Two tyrosines sit side by side on a helix of this target, and the second offers a broad aromatic face in the middle of a patch otherwise crowded with glutamate and aspartate. The target is an HPt domain-containing protein from Flavobacteriaceae; such domains typically pass phosphoryl groups along bacterial signalling pathways. The binder is an antibody Fv, a heavy and a light variable domain. Everything told here, structures and outcomes alike, is a likely but unverified prediction from a structural model, and nothing was measured.

Target sequence: MLAILKRELPEEIAIYKEQMRRKDFVIAAQSVHKLKHKISILGLEKSYYIAEEYEDDLKNSNIDLQLSFEDILKLLNQFVIEI

Starting design, heavy and light chains: VH: QVQLPESGPRLVKPSETLSLTCSVSGESIKSKRVYWTWIRQHPGKGLEWIGNISYNGRTFYSPSLKTRLTISIDTSKNQFYLRLNSATAADTAVYYCARASRVVSPSGHISYAMDVWGQGTTVTVSS VL: DIVMTQSPLSLPVTPGEPASISCRSSQSLLRPLELIFVDWYLQKPGQSPQLLIYLVSNRFSGVPDRFSGSGSGTYFTLKISRVEAEDVGVYYCMQDQFSPPTFGQGTKVEIK

This is the structural model for those sequences.
Amino acid sequence: MLAILKRELPEEIAIYKEQMRRKDFVIAAQSVHKLKHKISILGLEKSYYIAEEYEDDLKNSNIDLQLSFEDILKLLNQFVIEI
Amino acid sequence: QVQLPESGPRLVKPSETLSLTCSVSGESIKSKRVYWTWIRQHPGKGLEWIGNISYNGRTFYSPSLKTRLTISIDTSKNQFYLRLNSATAADTAVYYCARASRVVSPSGHISYAMDVWGQGTTVTVSS
Amino acid sequence: DIVMTQSPLSLPVTPGEPASISCRSSQSLLRPLELIFVDWYLQKPGQSPQLLIYLVSNRFSGVPDRFSGSGSGTYFTLKISRVEAEDVGVYYCMQDQFSPPTFGQGTKVEIK
């Protein structure tokens, strides 16, 4: 399970960031959905709830949680690297 | 004004199920952007997070309790529940329910913190 | 589990003097710069805990400005610039960056 996370996470983050750069928010919500599931597998409770709300917000072009979510991606990278 | 009274039996026998109810008033339990939380406080010790549940039934459990723990929600009664199977003396504590709500930093970062707590209910596990 | 170790465990204070409580995590609660999930709670005698500080350094609504929080990495501090009699109780730090969320063991602040 962790080996799959290490393999997939960098690509999924890069896809998300490109979608946000292009302001493709509905598509970015799909990427957040995938990243949310990885957060859930790692059991990161507060991070999951932020990701879940952000996914819904993006469907309505609301980016209020972008700063929080992108900090969580940094945390997730650190967590996966150190495991 | 949101209030979170806890209720349930004060005495539980070893091996029985510890069951508690948190009744939510002043807010719908179906509110988005909040998470309904159980915390306990052991005699002479500090606070221990038990788990939480969201409006859509998503739960997170403390790993140490997960195999015995169920948190559930009943939206028609505006209540959420704690069940802890196979109680032992180590489960003797004051049990709190709490609401975790959105908090915002000056930089615009958003998180959640437990901003409303119930009054607590003491549960003793003893023969 | 991440262990949050508070110091001191007992803190007798004279009203009007400053107080400082530290909390150390067993693992680094890594940057991202702004989103460090460390909160502080106060449990006054006979009461439930109440939120004081969230995200390391941000006062919750209604919390007096004599309370401040700081820290990063493994070391976090709550300061009270001038202790008042109403500030007595047990202070808890909490991290929710890595599951499960964990509290420090508490610091009892009392008037000497």

Residues are numbered sequentially along each chain as shown, not by an antibody scheme. Binder residues are always called heavy or light; any residue without such a label belongs to the target.

The tyrosine pair is Tyr48 and Tyr49. In the starting design, heavy Tyr35, Asn52, Arg58 and Phe60 gathered around Tyr49, while heavy Arg33 and Arg102 formed salt bridges with Asp57 and Glu53. The light chain worked next to Lys46, a rare positive charge here, using light Asp96, and covered a greasier stretch around Leu44, Leu75 and Ile72. The candidates below changed this working design one step at a time.

The first candidate carried light S99K. Light Ser99, in the third CDR loop (CDR-L3), used its side chain to hydrogen-bond to the backbone of Gly43 and Glu45. The light S99K variant was predicted to bind the target far worse, and it was dropped. The model could not place the new lysine with any confidence. A nearby glutamate might have welcomed its charge, so the likelier problem is size: a long side chain replaced a small one that sat close to the target's backbone.

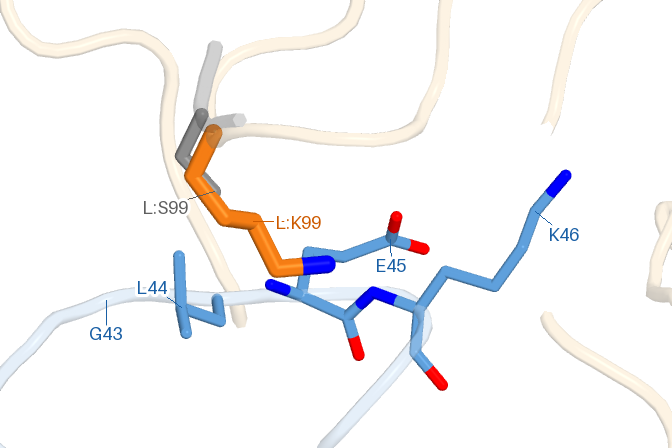
Light S99K laid onto the earlier design's pose, with the old side chain gray, the new one orange and target residues Gly43, Leu44, Glu45 and Lys46 blue. Throughout, dashed lines are the polar contacts of just the one model drawn; the text counts only contacts that most of the models share.

Next came heavy R102N/light Q97M. Heavy Arg102, in CDR-H3, held a salt bridge with Glu53, and light Gln97, in CDR-L3, rested against Leu75. When the pair was introduced into the working design, predicted binding to the target declined, and the working design stood. Neither new side chain had a trustworthy position. Asparagine has no charge to pair with Glu53, which may have contributed, but the two changes were not separated.

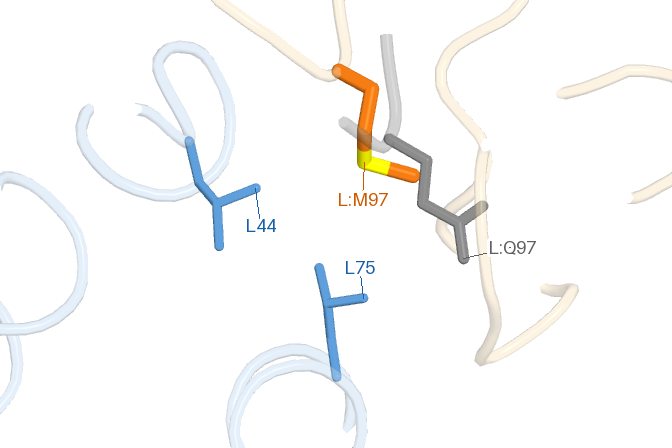
Light Q97M, with target residues Leu44 and Leu75.

The following candidate combined heavy S107Q/light P101G, two positions at the rim. Heavy Ser107, in CDR-H3, only grazed Leu67, and light Pro101, in CDR-L3, only grazed Glu45. With the working design as the baseline, heavy S107Q/light P101G lowered the computed affinity for the target, so neither change was kept. Heavy Gln107 made the same glancing contact as the serine, and light Gly101 made no lasting one. Contacts this sparse do not explain the drop.

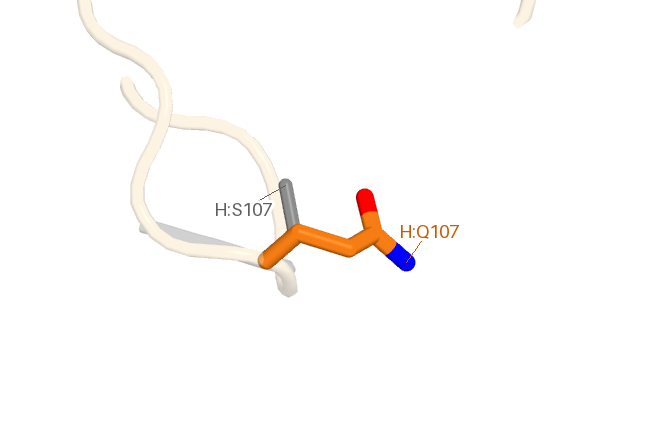
Heavy S107Q, where no target residue is close enough to be drawn.

Then came heavy S107E/H109Q, both in CDR-H3. Heavy Ser107 still did little more than graze Leu67, but heavy His109 lay against Leu67 and Asp71 and hydrogen-bonded to Asp71. So, the heavy S107E/H109Q variant versus the working design: the two were predicted to bind about the same, and the working design was left unchanged. Heavy Glu107 made no steady contact, and heavy Gln109 kept only a light touch on Ser68. Nearby, heavy Ile110 lost Asp64 and its backbone hydrogen bond to Ser68 but gained Ile50, while heavy Ser111 picked up a hydrogen bond to Lys46 and heavy Tyr112 reached Tyr49. These gains may have offset the losses.

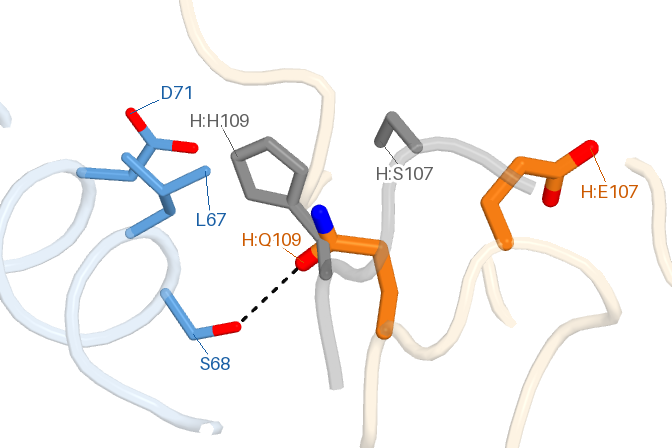
Heavy S107E/H109Q, with target residues Leu67, Ser68 and Asp71.

The next candidate was heavy R33N/light F37D. Heavy Arg33, in CDR-H1, formed a salt bridge with Asp57, and light Phe37, in CDR-L1, packed against Lys46 and Ile50. The note on heavy R33N/light F37D: it greatly weakened the predicted affinity for the target, and it was set aside. The model gave no reliable placement for either residue. One change removed a positive charge facing an acid and the other put a charge where a ring had met Ile50; either could plausibly hurt, and the pair cannot say which mattered more.

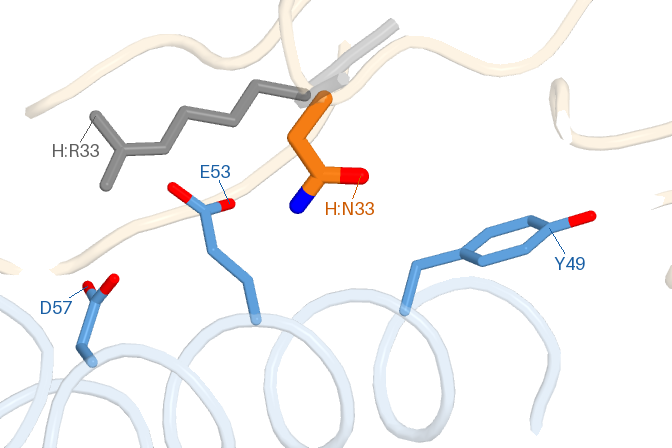
Heavy R33N laid onto the earlier design's pose, with target residues Tyr49, Glu53 and Asp57.

A single change followed, heavy H109Y, at the CDR-H3 position whose histidine packed on Leu67 and Asp71 and hydrogen-bonded to Asp71. The heavy H109Y variant was kept: it was predicted to bind the target better, and it became the working design. Heavy Tyr109 gave up the hydrogen bond but lay across Leu67, Ser68 and Asp71. Its larger aromatic ring probably covers this mixed surface more fully. Elsewhere, light Arg31 formed a new salt bridge with Glu82.

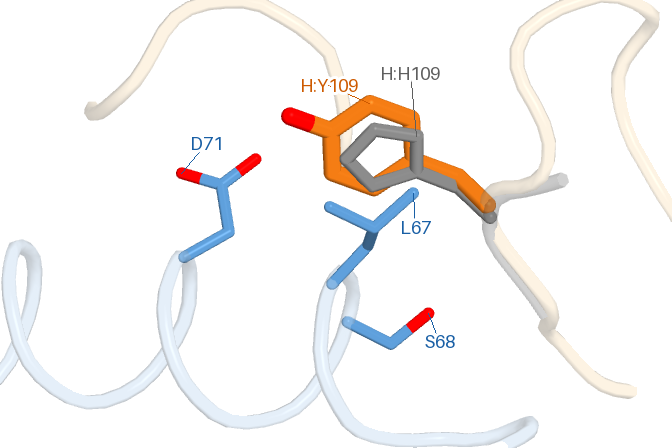
Heavy H109Y, with target residues Leu67, Ser68 and Asp71.

Light E34S/D96L came next. Light Glu34, in CDR-L1, hydrogen-bonded to Asp71 through its backbone. Light Asp96, in CDR-L3, formed a salt bridge with Lys46 and packed on it, though it also sat near the like charge of Glu45. When light E34S/D96L was introduced into the working design, predicted binding to the target declined sharply, and the pair was not carried forward. Neither replacement could be placed confidently. Leucine cannot pair with the charge of Lys46, a likely part of the loss, though light E34S was changed at the same time.

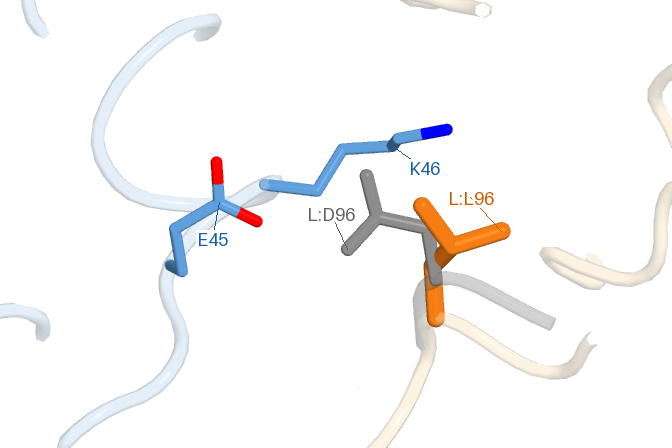
Light D96L, with target residues Glu45 and Lys46.

Heavy A100E was tested alone. Heavy Ala100, in CDR-H3, had no steady contact with the target. With the working design as the baseline, heavy A100E lowered the modelled affinity for the target by a wide margin, so the alanine stayed. The model found no dependable position for the glutamate. Because this part of the target is rich in acids, an added negative charge was probably unwelcome.

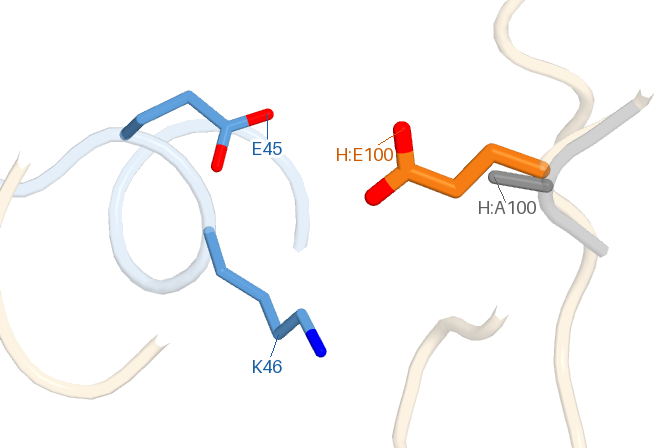
Heavy A100E laid onto the earlier design's pose, with target residues Glu45 and Lys46.

The next candidate was heavy Y109M/light L33F. Heavy Tyr109 packed on Leu67, Ser68 and Asp71, while light Leu33, in CDR-L1, just reached Asp71. So, the heavy Y109M/light L33F variant versus the working design: the variant was predicted to bind more weakly, and the working design held its place. Heavy Met109 still packed on the same three residues, and light Phe33 actually gained contact with Asp71 and Lys74. The salt bridge between light Arg31 and Glu82 disappeared. These contacts do not make a clear case for the decline.

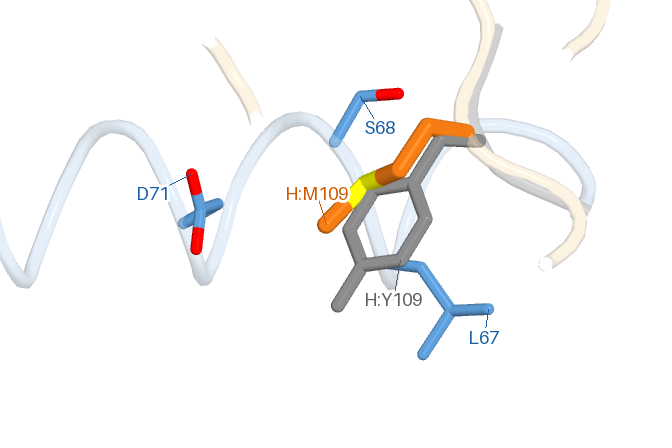
Heavy Y109M, with target residues Leu67, Ser68 and Asp71.

Heavy I110V/light F98W paired a trimmed side chain with an enlarged one. Heavy Ile110, in CDR-H3, packed on Asp64 and Leu65 and hydrogen-bonded to Ser68 through its backbone; light Phe98, in CDR-L3, packed on Leu44 and Phe79. The note on heavy I110V/light F98W: it improved the predicted affinity for the target, and both changes entered the working design. Heavy Val110 kept Leu65 and the backbone hydrogen bond but let go of Asp64. Light Trp98 covered Leu75 as well as Leu44 and Phe79, and light Leu30 now met Gln78. Salt bridges from heavy Arg102 to Asp57 and light Arg31 to Glu82 were lost. The wider aromatic surface of tryptophan is a reasonable explanation, but the pair was never split.

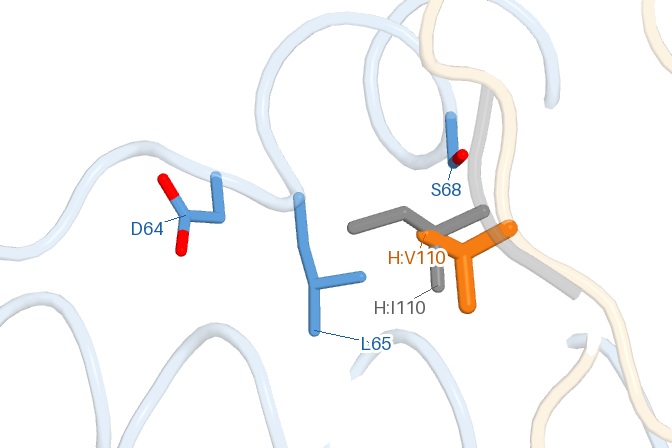
Heavy I110V, with target residues Asp64, Leu65 and Ser68.

Heavy R33K/A100E followed. In the new working design, heavy Arg33 packed on Glu53 and formed salt bridges with both Glu53 and Asp57, while heavy Ala100 still touched nothing steadily. The heavy R33K/A100E variant was dropped, being predicted to bind the target worse. Heavy Lys33 kept its packing on Glu53 but neither salt bridge, and heavy Glu100 came near the like charge of Glu45. Heavy Arg102 did gain a salt bridge with Asp57. Repulsion between the two glutamates may have contributed, in a candidate that also altered heavy 33.

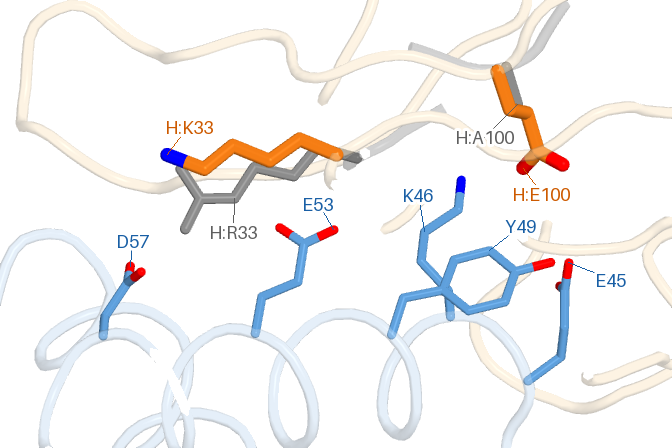
Heavy R33K/A100E, with target residues Glu45, Lys46, Tyr49, Glu53 and Asp57.

The same lysine returned in heavy R33K/S101G. Heavy Arg33 had the contacts just described, and heavy Ser101, in CDR-H3, had no steady ones. When heavy R33K/S101G was introduced into the working design, predicted binding to the target declined badly, and the arginine and serine remained. Heavy Lys33 now scarcely met Glu53, and heavy Gly101 met nothing. Heavy Arg58 also lost Tyr49, and light Leu30 lost Leu75. Weaker charge pairing at Glu53 and Asp57 is one likely factor, but the share due to the glycine is unknown.

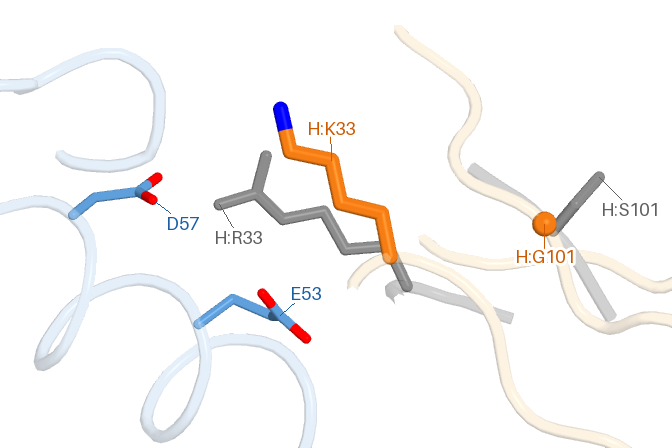
Heavy R33K/S101G, with target residues Glu53 and Asp57.

Heavy R33K/light D96L paired that lysine with a change on the other chain. Heavy Arg33 still bridged Glu53 and Asp57, and light Asp96 still bridged Lys46. With the working design as the baseline, heavy R33K/light D96L strongly lowered the expected affinity for the target, and it was not adopted. Heavy Lys33 packed on Glu53 without a salt bridge. Light Leu96 still packed on Lys46 but had no charge to offer it, and light Asp39 lost its own salt bridge to the same lysine. Leaving Lys46 without a charge partner probably hurt.

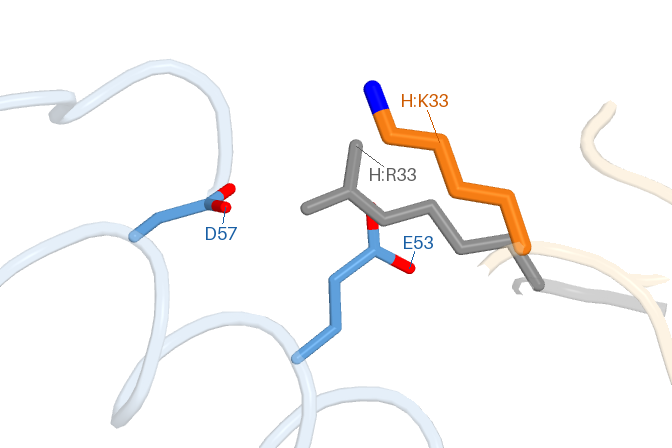
Heavy R33K, from the candidate that also carried light D96L, with target residues Glu53 and Asp57.

Next, heavy R33K was joined by light P32G. Heavy Arg33 had its two acidic partners, while light Pro32, in CDR-L1, had no steady contact. So, the heavy R33K/light P32G variant versus the working design: the variant was predicted to bind more tightly, and it became the working design. This time heavy Lys33 both packed on Glu53 and formed a salt bridge with it, though not with Asp57. Light Gly32 touched nothing. Heavy Tyr112 gained Tyr49, but hydrogen bonds from heavy Tyr35 to Glu53 and heavy Ser111 to Lys46 were lost. The contacts do not explain the gain, and neither change can claim it.

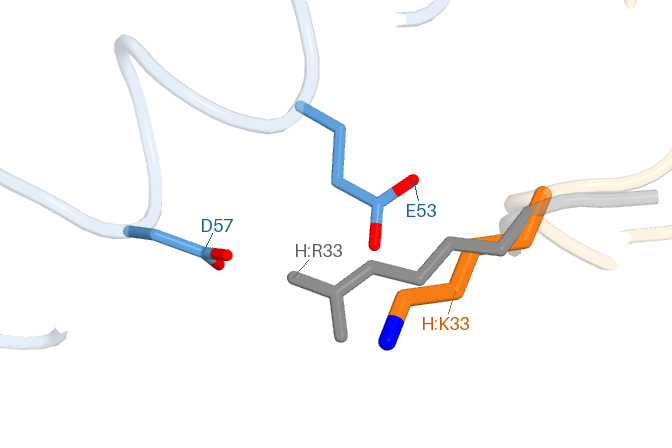
Heavy R33K, from the candidate that also carried light P32G, with target residues Glu53 and Asp57.

Heavy S111F/light L30W put two large rings into the loops. Heavy Ser111, in CDR-H3, lightly touched Lys46, and light Leu30, in CDR-L1, packed on Leu75 and Gln78. The note on heavy S111F/light L30W: it severely weakened the predicted affinity for the target, and the working design was retained. Heavy Phe111 made no steady contact, and light Trp30 packed on the same two residues as the leucine. Meanwhile light Phe37 lost Ile50 and light Asp39 lost its salt bridge with Lys46. The added bulk may have disturbed these neighbors, with either ring potentially responsible.

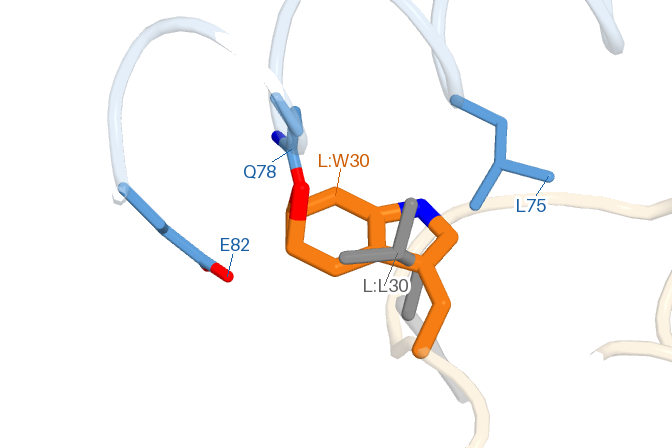
Light L30W, with target residues Leu75, Gln78 and Glu82.

Heavy R102F/Y112I changed two CDR-H3 residues that shared Glu53. Heavy Arg102 formed a salt bridge with it. Heavy Tyr112 hydrogen-bonded to it, packed on Lys46 and Tyr49, and made a backbone hydrogen bond to Lys46. The heavy R102F/Y112I variant was predicted to bring neither gain nor loss of note, so it was not taken up. Heavy Phe102 packed on Ile50, Glu53 and Leu65. Heavy Ile112 kept everything except the hydrogen bond to Glu53, and heavy Lys33 lost its salt bridge there. New hydrophobic contact may have roughly paid for the lost polar contact.

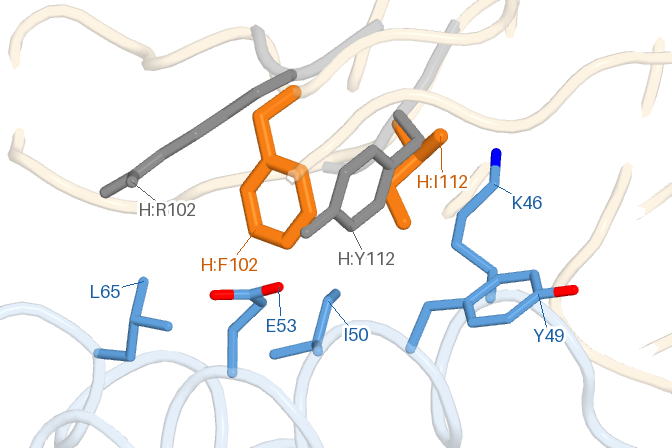
Heavy R102F/Y112I, with target residues Lys46, Tyr49, Ile50, Glu53 and Leu65.

Light R31E/L33I changed two nearby CDR-L1 positions. Light Arg31 had no steady contact in the current design, and light Leu33 packed on Asp71 and Lys74. When light R31E/L33I was introduced into the working design, predicted binding to the target improved, and both changes were carried forward. Light Glu31 made no steady contact, and light Ile33 packed on the same two residues as before. The one new contact was distant, between heavy Phe60 and Ser40. So small a shift leaves the improvement largely unexplained.

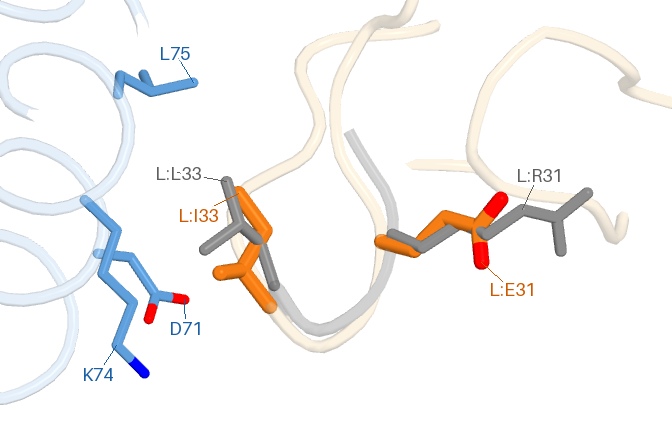
Light R31E/L33I, with target residues Asp71, Lys74 and Leu75.

Heavy F60V stood alone. Heavy Phe60, in CDR-H2, packed on Ser40, Gly43, Glu45, Tyr48 and Tyr49. With the working design as the baseline, heavy F60V lowered the predicted affinity for the target by a large amount, and the phenylalanine stayed. Heavy Val60 packed on Glu45 alone. Heavy Arg58 gained a salt bridge with Glu45 but lost its hydrogen bond to Tyr48, and heavy Asn52 lost its hydrogen bond to Glu45. Valine is smaller and has no ring, so it probably could not fill the space beside the two tyrosines.

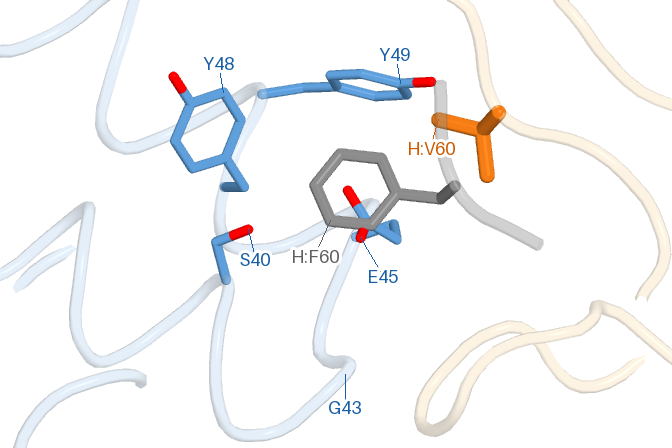
Heavy F60V, with target residues Ser40, Gly43, Glu45, Tyr48 and Tyr49.

The best design overall was therefore the one that light R31E/L33I completed. It carries heavy R33K, H109Y and I110V with light R31E, P32G, L33I and F98W, and it was predicted to bind far better than the start.

Final design, heavy and light chains: VH: QVQLPESGPRLVKPSETLSLTCSVSGESIKSKKVYWTWIRQHPGKGLEWIGNISYNGRTFYSPSLKTRLTISIDTSKNQFYLRLNSATAADTAVYYCARASRVVSPSGYVSYAMDVWGQGTTVTVSS VL: DIVMTQSPLSLPVTPGEPASISCRSSQSLLEGIELIFVDWYLQKPGQSPQLLIYLVSNRFSGVPDRFSGSGSGTYFTLKISRVEAEDVGVYYCMQDQWSPPTFGQGTKVEIK

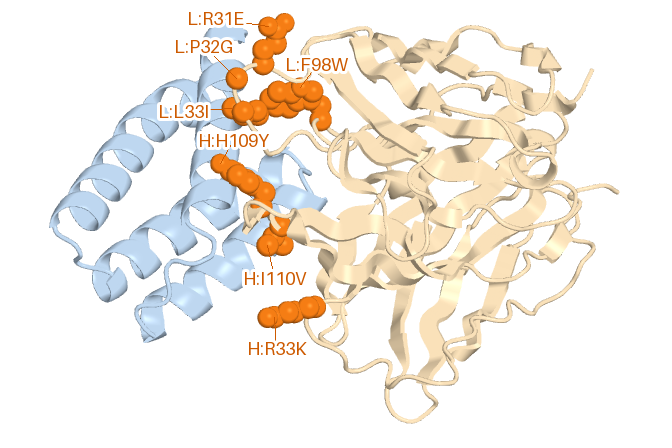
The whole final complex, with the target pale blue, the binder pale orange and the side chains that differ from the start shown as orange spheres.

What the predictions favor, then, is a binder that meets the tyrosine pair with a large aromatic side chain. Heavy Phe60 is the clearest case, since replacing it alone was costly. Heavy 109, over Leu67 and Ser68, also favors an aromatic: tyrosine beat histidine on its own, while glutamine and methionine brought no gain in paired changes. At light 98, tryptophan over Leu75 and Phe79 looks favorable, though it arrived with heavy I110V.

Charge should be matched to its surroundings. Lys46 appears to want an acid at light 96, as leucine there appeared only in candidates that fell far behind. Glu53 suits a basic residue at heavy 33, but lysine there succeeded in only one of four pairings, so its partners matter. Heavy 102 is less strict: phenylalanine held level alongside heavy Y112I, whereas asparagine fell with light Q97M. A glutamate at heavy 100, near Glu45, is best avoided.

Finally, the light-chain edge favors modest side chains. Light 99 calls for something small and polar, such as serine, not lysine. Light 30 and 33 sit well as leucine and isoleucine against Leu75, Gln78, Asp71 and Lys74; the larger rings tried there came in losing pairs, so the case against them is suggestive, not settled.